# Fitting a minibinder to a helix and its neighboring loops on an SRPBCC protein

A helix that presents small side chains offers a binder little to grip. On this SRPBCC family protein from Pseudomonadota, a shallow stretch of glycine, alanine, serine and threonine lay beside aromatic loops, with charged residues at the margins. The chemical problem was to complement these different surfaces with one 63-residue minibinder.

Target sequence: MALFETAARFDAPAPLVWSYVSWDGMPKLVEGGFFTSADFPAGPEIRPGALRRLSTPDGSFTERLEDYRAADFTYRYRMVDTGPFPLTDYEGIVAVTPAGSGCCLKFGHSATLIGLSAAEWETGWLAIEASVFDFIRRQTGG

Starting binder sequence: MKKKDKSKMFIEFSNGTVMIFDKKTGTPSFKPESELSDEDKEELKKSHNSPFDIFKFLLKKKR

Predicted starting complex, target first:
Amino acid sequence: MALFETAARFDAPAPLVWSYVSWDGMPKLVEGGFFTSADFPAGPEIRPGALRRLSTPDGSFTERLEDYRAADFTYRYRMVDTGPFPLTDYEGIVAVTPAGSGCCLKFGHSATLIGLSAAEWETGWLAIEASVFDFIRRQTGG
Amino acid sequence: MKKKDKSKMFIEFSNGTVMIFDKKTGTPSFKPESELSDEDKEELKKSHNSPFDIFKFLLKKKR
């Protein structure tokens, strides 16, 4: 098992940045070109046990919501169908923390990797997350 | 510019930062476009990499 975390600061206020990364806001990343599709196989209700399915050109993966604290701009989730990813026991967190008039967005996860080193996985993961940060900056003005 | 398969992948961000992924070493770096070598700047102009291209490369390399 290995732990991964990345964060970025934004000039935009926390609620706006949250709207792009909240459980039901994450599908906006389809518009950013990061996913080919997004849907909610167990329906739109945001509660523990909700499912979010995200597709890439190489396959789909499904996440289950474990804890959702919208007032604190944070949630935890697990990957229940790992799709194209060579891993097990994926647990993730998304958190947005107000900082002055802006905020800090954090993505974190733990996973047990299969056939990739932690550095290799982190490299691919950081490419995706850095591009997500850039997309949100473009959408929010900074 | 190298004439063969691209040895690096590039993702340019709106703030002028570039992610450089070296396919041979499997390592990333992040630096301002102004700090790139002339060769890397030329390759960046031709780059159309998405963030998933790097990930797909890593997964394919491992099967």
């Amino acid at each position: 098992m290995a732990l991964f975390e990345t964060a970025a600061r934004f000039d935009a206020p926390a609620p706006l940045v949250w709207s792009y990364v909240s459980w039901d806001g994450m599908p906006k990343l389809v518009e950013g070109g990061f996913f080919t599709s997004a849907d909610f196989p167990a329906g739109p209700e945001i509660r523990p046990g909700a499912l979010r399915r995200l597709s890439t050109p190489d396959g789909s993966f499904t996440e289950r919501l474990e804890d959702y604290r919208a007032a604190d701009f944070t949630y935890r989730y697990r990957m229940v169908d790992t799709g194209p990813f060579p891993l097990t026991d994926y647990e993730g967190i998304v958190a947005v923390t107000p900082a002055g008039s802006g905020c800090c967005l954090k993505f974190g996860h733990s996973a047990t990797l299969i056939g990739l080193s932690a550095a290799e996985w982190e490299t691919g993961w950081l490419a995706i997350e850095a591009s997500v940060f850039d997309f949100i900056r473009r959408q929010t003005g900074g | 510019m190298k004439k063969k398969d691209k040895s690096k992948m590039f993702i340019e961000f709106s703030n002028g930062t570039v992610m450089i992924f070296d396919k041979k070493t499997g390592t990333p770096s992040f630096k301002p476009e102004s700090e790139l070598s002339d060769e890397d700047k030329e390759e960046l102009k031709k780059s159309h990499n998405s963030p998933f291209d790097i990930f797909k490369f890593l997964l394919k390399k491992k099967r």

All structures and outcomes were computed, with a prediction rather than an experiment deciding each comparison. Each candidate was made from the incumbent, the best design up to that point, and substitutions always refer to the binder.

## P28L

The bottom line on P28L was improved predicted binding. In the binder's third strand, proline had touched only target T123, whereas leucine also reached L126 and A127, plausibly covering more nonpolar surface. Binder K56 gained a salt bridge to target D58 and binder L59 met target L116, while binder K62 lost its contacts. P28L was carried forward.

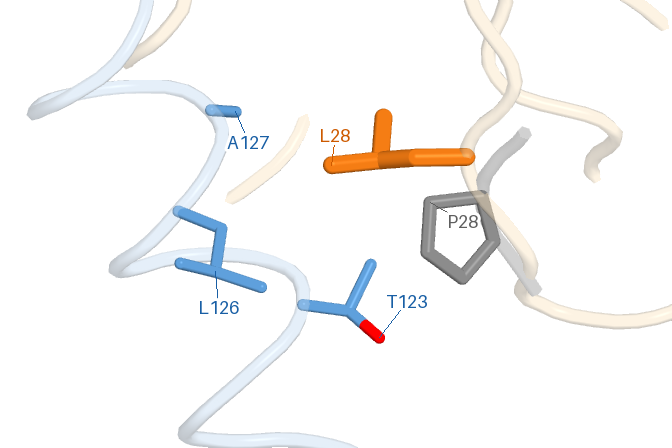
P28L beside target T123, L126 and A127, with the old side chain gray, the new one orange and target residues blue. In every panel, a dashed line is a polar contact in that particular model; some don't hold up in repeat predictions, and the text doesn't count them.

## I11H and F13L

I11H with F13L merited a look because it impaired predicted binding. In the first strand, histidine turned a glancing contact with target S131 into a hydrogen bond. Leucine kept target D134 but lost the phenyl ring's contacts with A130 and S131. The new bond may not have repaid the lost packing, though neither substitution was tested alone.

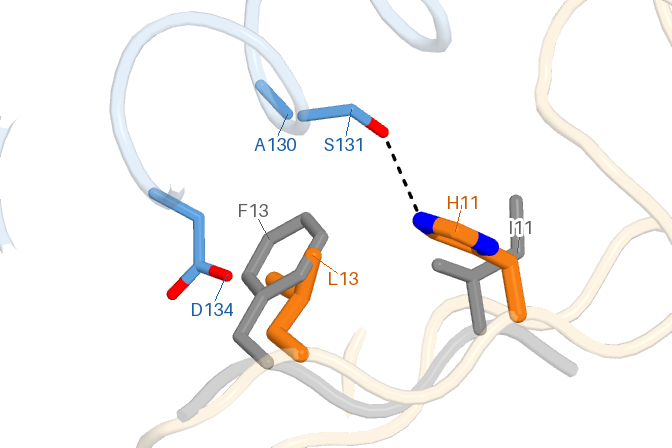
I11H and F13L with target A130, S131 and D134.

## F21R

Set against the incumbent, F21R was far inferior in predicted binding. The second-strand phenylalanine had rested against target T123; with arginine, the binder could not be placed reliably. A flexible, charged side chain probably suited this packing position poorly, whether at the interface or within the binder's own fold.

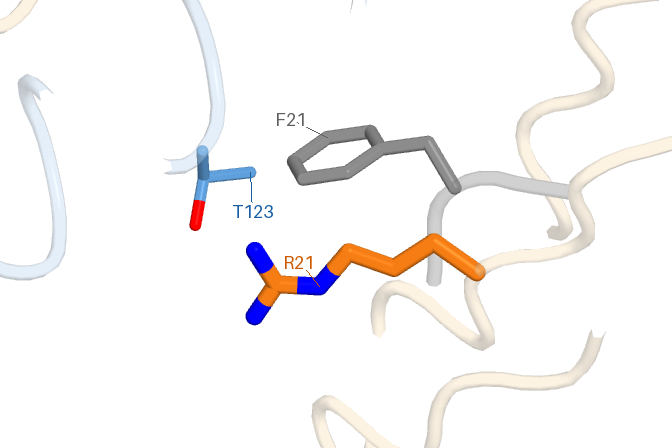
F21R overlaid on the earlier design's pose, beside target T123.

## F13Y and F55Y

Given F13Y and F55Y, the binder was expected to bind far worse. Binder Y13 kept the ring's contacts and added a hydrogen bond to target S131. In the binder's second helix, Y55 retained target F85 and W121 but lost G124. One reading was that its hydroxyl fitted badly in these nonpolar surroundings.

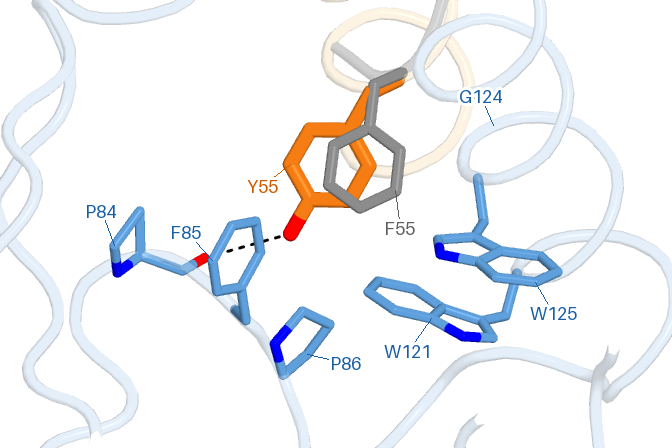
F55Y among target F85, W121, G124 and their neighbors.

## F21W, L28M and L58N

The verdict on F21W, L28M and L58N was much poorer predicted binding. The replaced residues had all converged on target T123, from the binder's sheet and second helix. Changing the bulk and polarity of this cluster may have disrupted it, but no dependable pose emerged to show how.

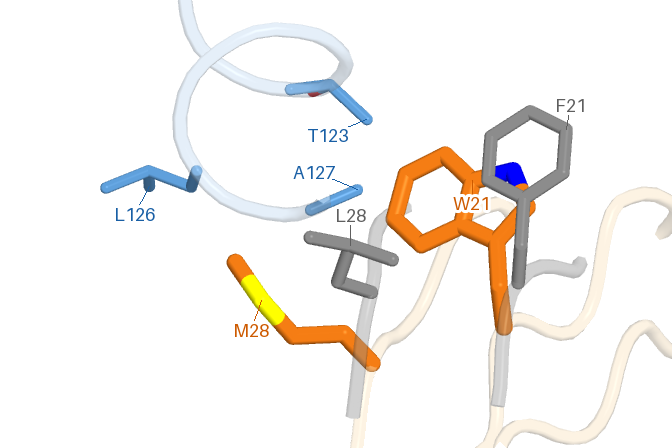
F21W and L28M overlaid on the earlier pose, with target T123, L126 and A127.

## F13S, F52L and K62F

F13S, F52L and K62F were notable for sharply weakening modelled binding. Binder S13 held only target D134, and L52, in the second helix, kept target I128 but lost F34 and T56. Binder F62 found new contacts with target G115, L116 and E120, which apparently could not offset the loss of aromatic packing elsewhere.

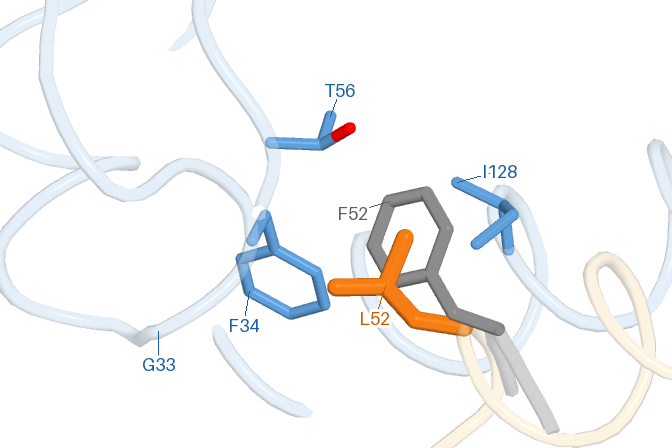
F52L with target G33, F34, T56 and I128.

## L28F and L58F

Compared with the incumbent, the candidate bearing L28F and L58F showed far inferior computed binding. Both leucines had adjoined target T123, and the new complex was too uncertain to interpret. Since both positions stayed hydrophobic, crowding by the larger rings was a reasonable suspicion.

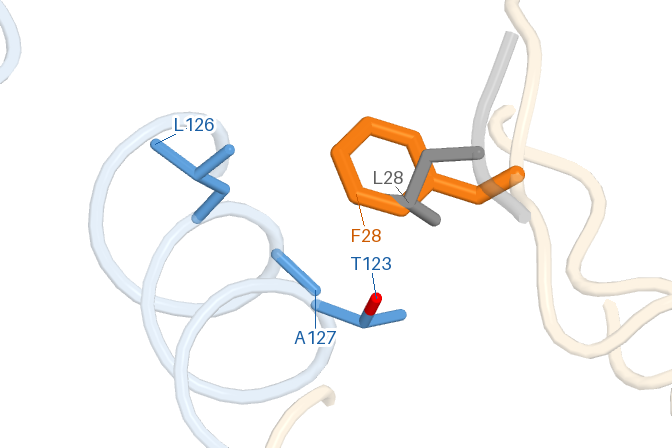
L28F beside target T123, L126 and A127.

## M19F, F52V and F55N

With M19F, F52V and F55N, the binder was predicted to bind much worse. Binder M19, in the second strand, had touched target A127, while binder F52 and F55 had engaged the target's aromatic patch, including F34, F85 and W121. Removing both rings probably stripped away much of that packing, although no trustworthy arrangement was obtained.

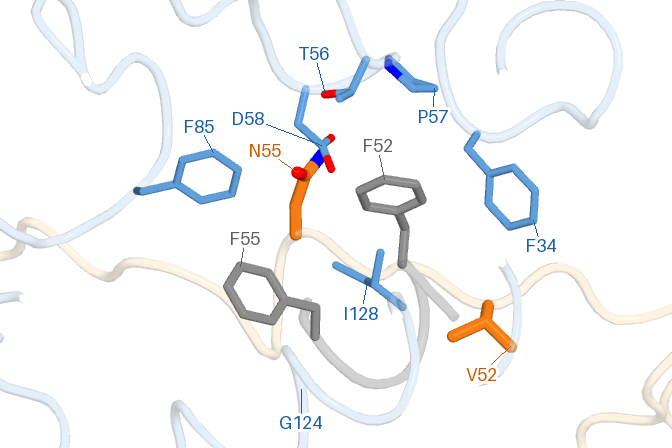
F52V and F55N overlaid on the earlier pose, near target F34, T56, F85, G124 and I128.

## M19V and K56N

The result of M19V with K56N was much poorer predicted binding. The shorter valine no longer held contact with target A127. On the second helix, asparagine replaced lysine's salt bridge to target D58 with a hydrogen bond. Lost reach, lost charge pairing or both could have been responsible.

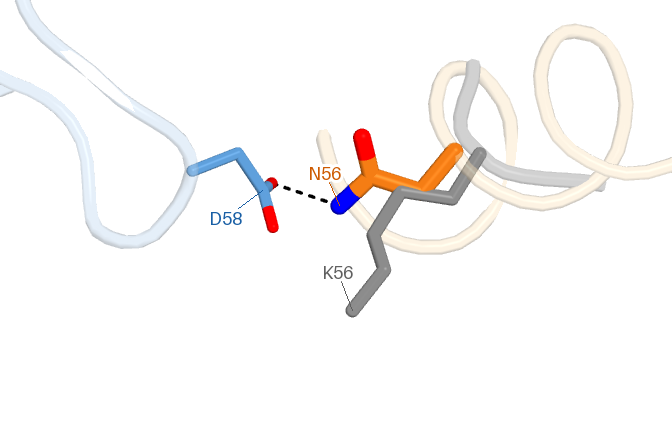
K56N beside target D58.

## F30L, F55H and K62R

F30L, F55H and K62R drew attention because they severely impaired predicted binding. Binder F30, in the third strand, had covered target A130, and binder F55 had met target F85, W121 and G124; binder K62 had lacked a steady partner. The candidate's placement was uncertain, so a mismatch between polar histidine and the aromatic patch remained a conjecture.

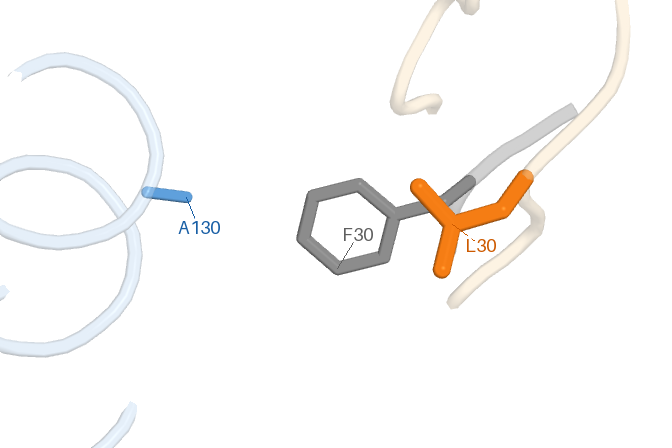
F30L overlaid on the earlier pose, beside target A130.

## F13K

Judged against the incumbent, F13K was inferior in modelled binding. Lysine touched target D134 and hydrogen-bonded to the backbone of A130, but gave up the ring's packing against A130 and S131. Other contacts shifted: binder K62 regained its salt bridge to target E120, while binder P51, I54 and L58 each lost contact with part of the target helix. This isolated substitution suggested that a broad ring served here better than a flexible, charged chain.

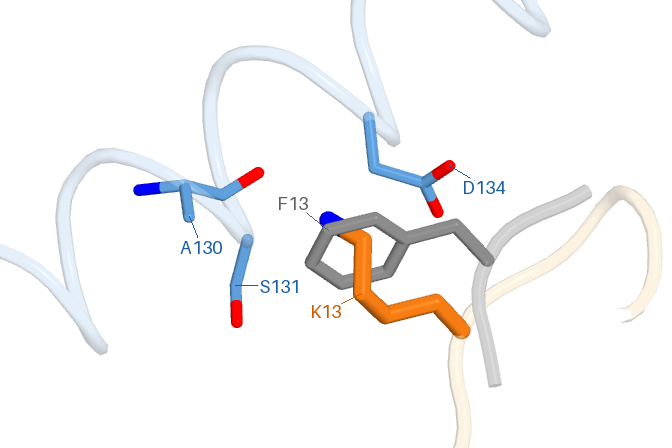
F13K with target A130, S131 and D134.

## F55L and L59I

Given F55L and L59I, the binder was expected to bind better. Binder L55 preserved contacts with target F85, W121 and G124 and added I128, while binder I59 kept target P86 and L116. Binder F52 also reached target F85. A compact aliphatic group may have let the second helix settle more snugly, though the credit could not be divided. Both substitutions joined P28L in the incumbent.

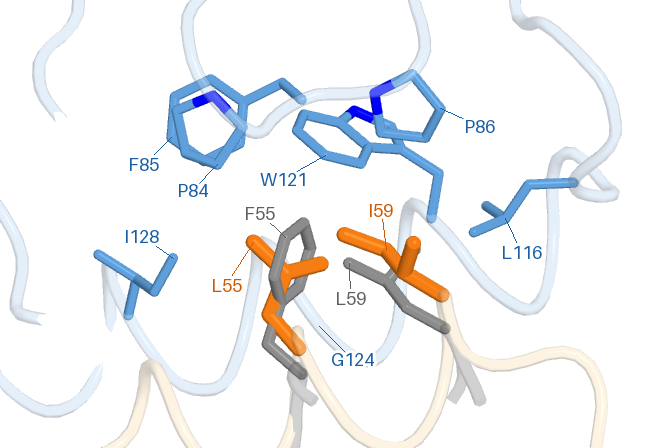
F55L and L59I among target F85, P86, L116, W121, G124 and I128.

## F21N and L58E

The bottom line on F21N with L58E was far poorer predicted binding. Both original side chains had lain against target T123, and the leucine also against E120. No reliable pose resulted. Lost hydrophobic packing was a likely cause, perhaps compounded by repulsion between the new glutamate and target E120.

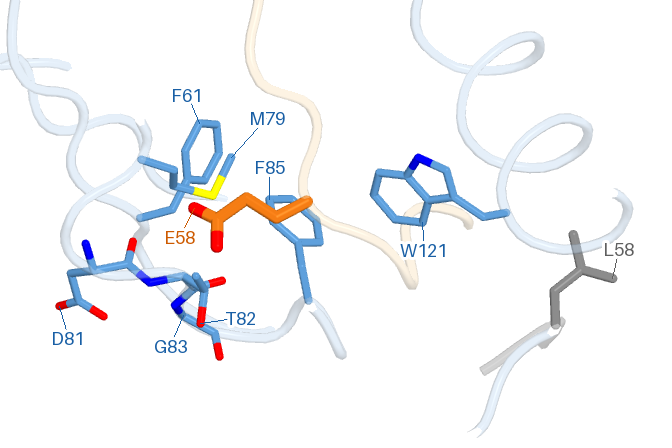
L58E overlaid on the earlier pose, with target F61, M79, D81, F85 and W121.

## I54T, L55A and L58K

I54T, L55A and L58K were instructive because they greatly weakened computed binding. The original residues had formed a nonpolar face on the second helix, meeting target A127, W121 and T123, among others. Making that face smaller and more polar presumably undermined it, but the new contacts could not be established.

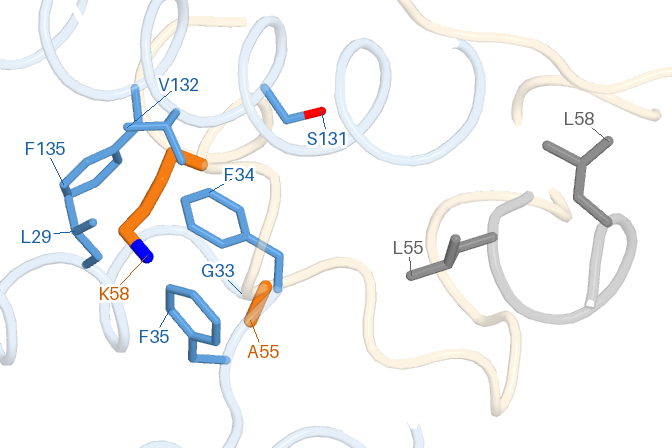
L55A and L58K overlaid on the earlier pose, with target F34, F35, S131, V132 and F135.

## F13Y and L28A

Set against the incumbent, F13Y with L28A was about equal in predicted binding. Tyrosine retained target A130, S131 and D134. Alanine merely grazed target T123, but binder F30 now reached target L126, possibly compensating for this and for contacts lost around the second helix. Leucine at position 28 was therefore dispensable in this setting, and the tolerance of Y13 pointed toward F55Y as the earlier liability. The incumbent stayed.

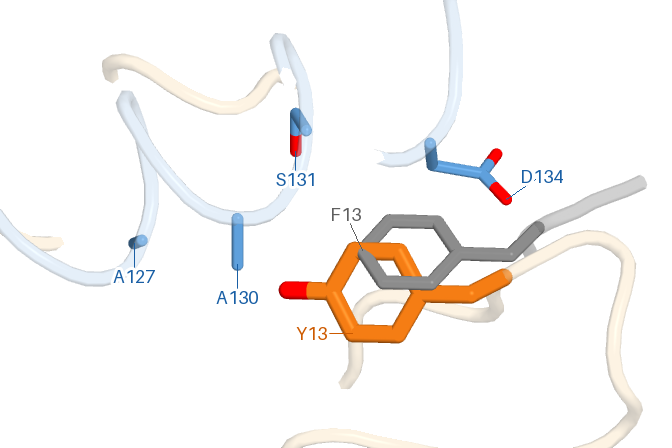
F13Y with target A127, A130, S131 and D134.

## M19Q, I54V and R63Q

With M19Q, I54V and R63Q, the binder was predicted to bind better. Binder Q19, similar in length to methionine, kept target A127, and binder V54 touched target T123 as well as A127. Yet the terminal Q63 gave up a salt bridge to target E120, and binder L28 and P51 lost some packing. The contacts did not clearly explain the gain. All three substitutions were retained.

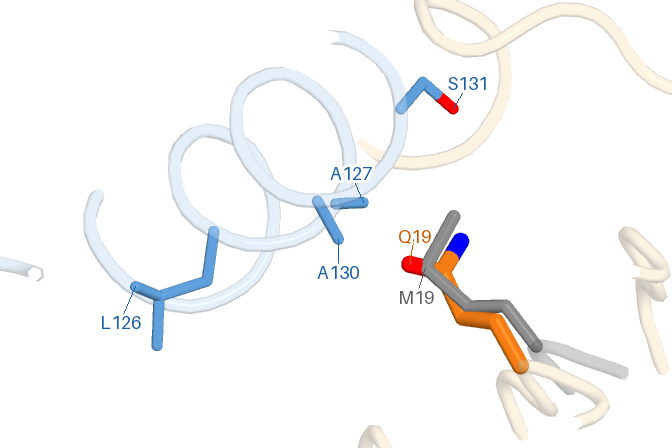
M19Q with target L126, A127, A130 and S131.

## The resulting design and the preferences of the site

The best design combined M19Q, P28L, I54V, F55L, L59I and R63Q. Its predicted binding was far better than that of the starting binder, and its interface was modelled with confidence.

Final binder sequence: MKKKDKSKMFIEFSNGTVQIFDKKTGTLSFKPESELSDEDKEELKKSHNSPFDVLKFLIKKKQ

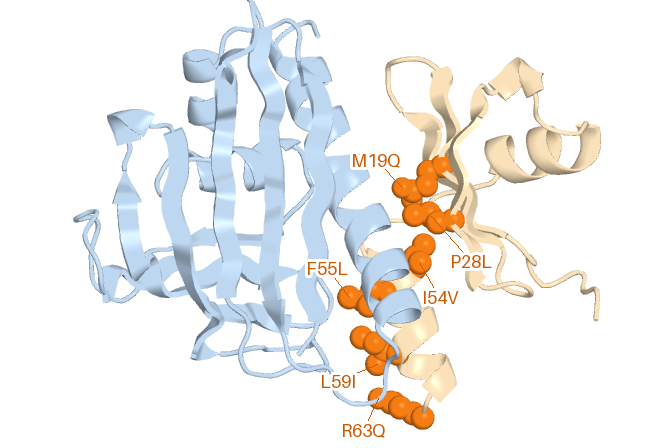
The final complex, with the target pale blue, the binder pale orange and side chains differing from the start as orange spheres.

The predictions favored a nonpolar face on the binder's second helix. Binder F52 lay against target F34, F35, T56 and I128, followed by aliphatic side chains at binder positions 54, 55, 58 and 59. Leucine at 55 sufficed against target F85 and W121, so an aromatic patch did not require an aromatic partner there.

On the binder's sheet, they favored an aromatic ring at 13 across target A130, S131 and D134, phenylalanine at 21 beside target T123, and a side chain at 19 long enough to reach target A127. Leucine improved on proline at 28, although alanine was tolerated later alongside F13Y. Polar contacts bordered this packing, joining binder S14 to target D134, binder K56 to target D58, and binder K62 to target E120, though none was tested in isolation.

The predictions disfavored charge at binder position 21 and loss of the ring at 13. Candidates that shrank 52, made 55 polar or very small, or replaced leucine at 58 also fared badly, always in combination with other substitutions. New hydrogen bonds did not rescue candidates that had surrendered close nonpolar packing.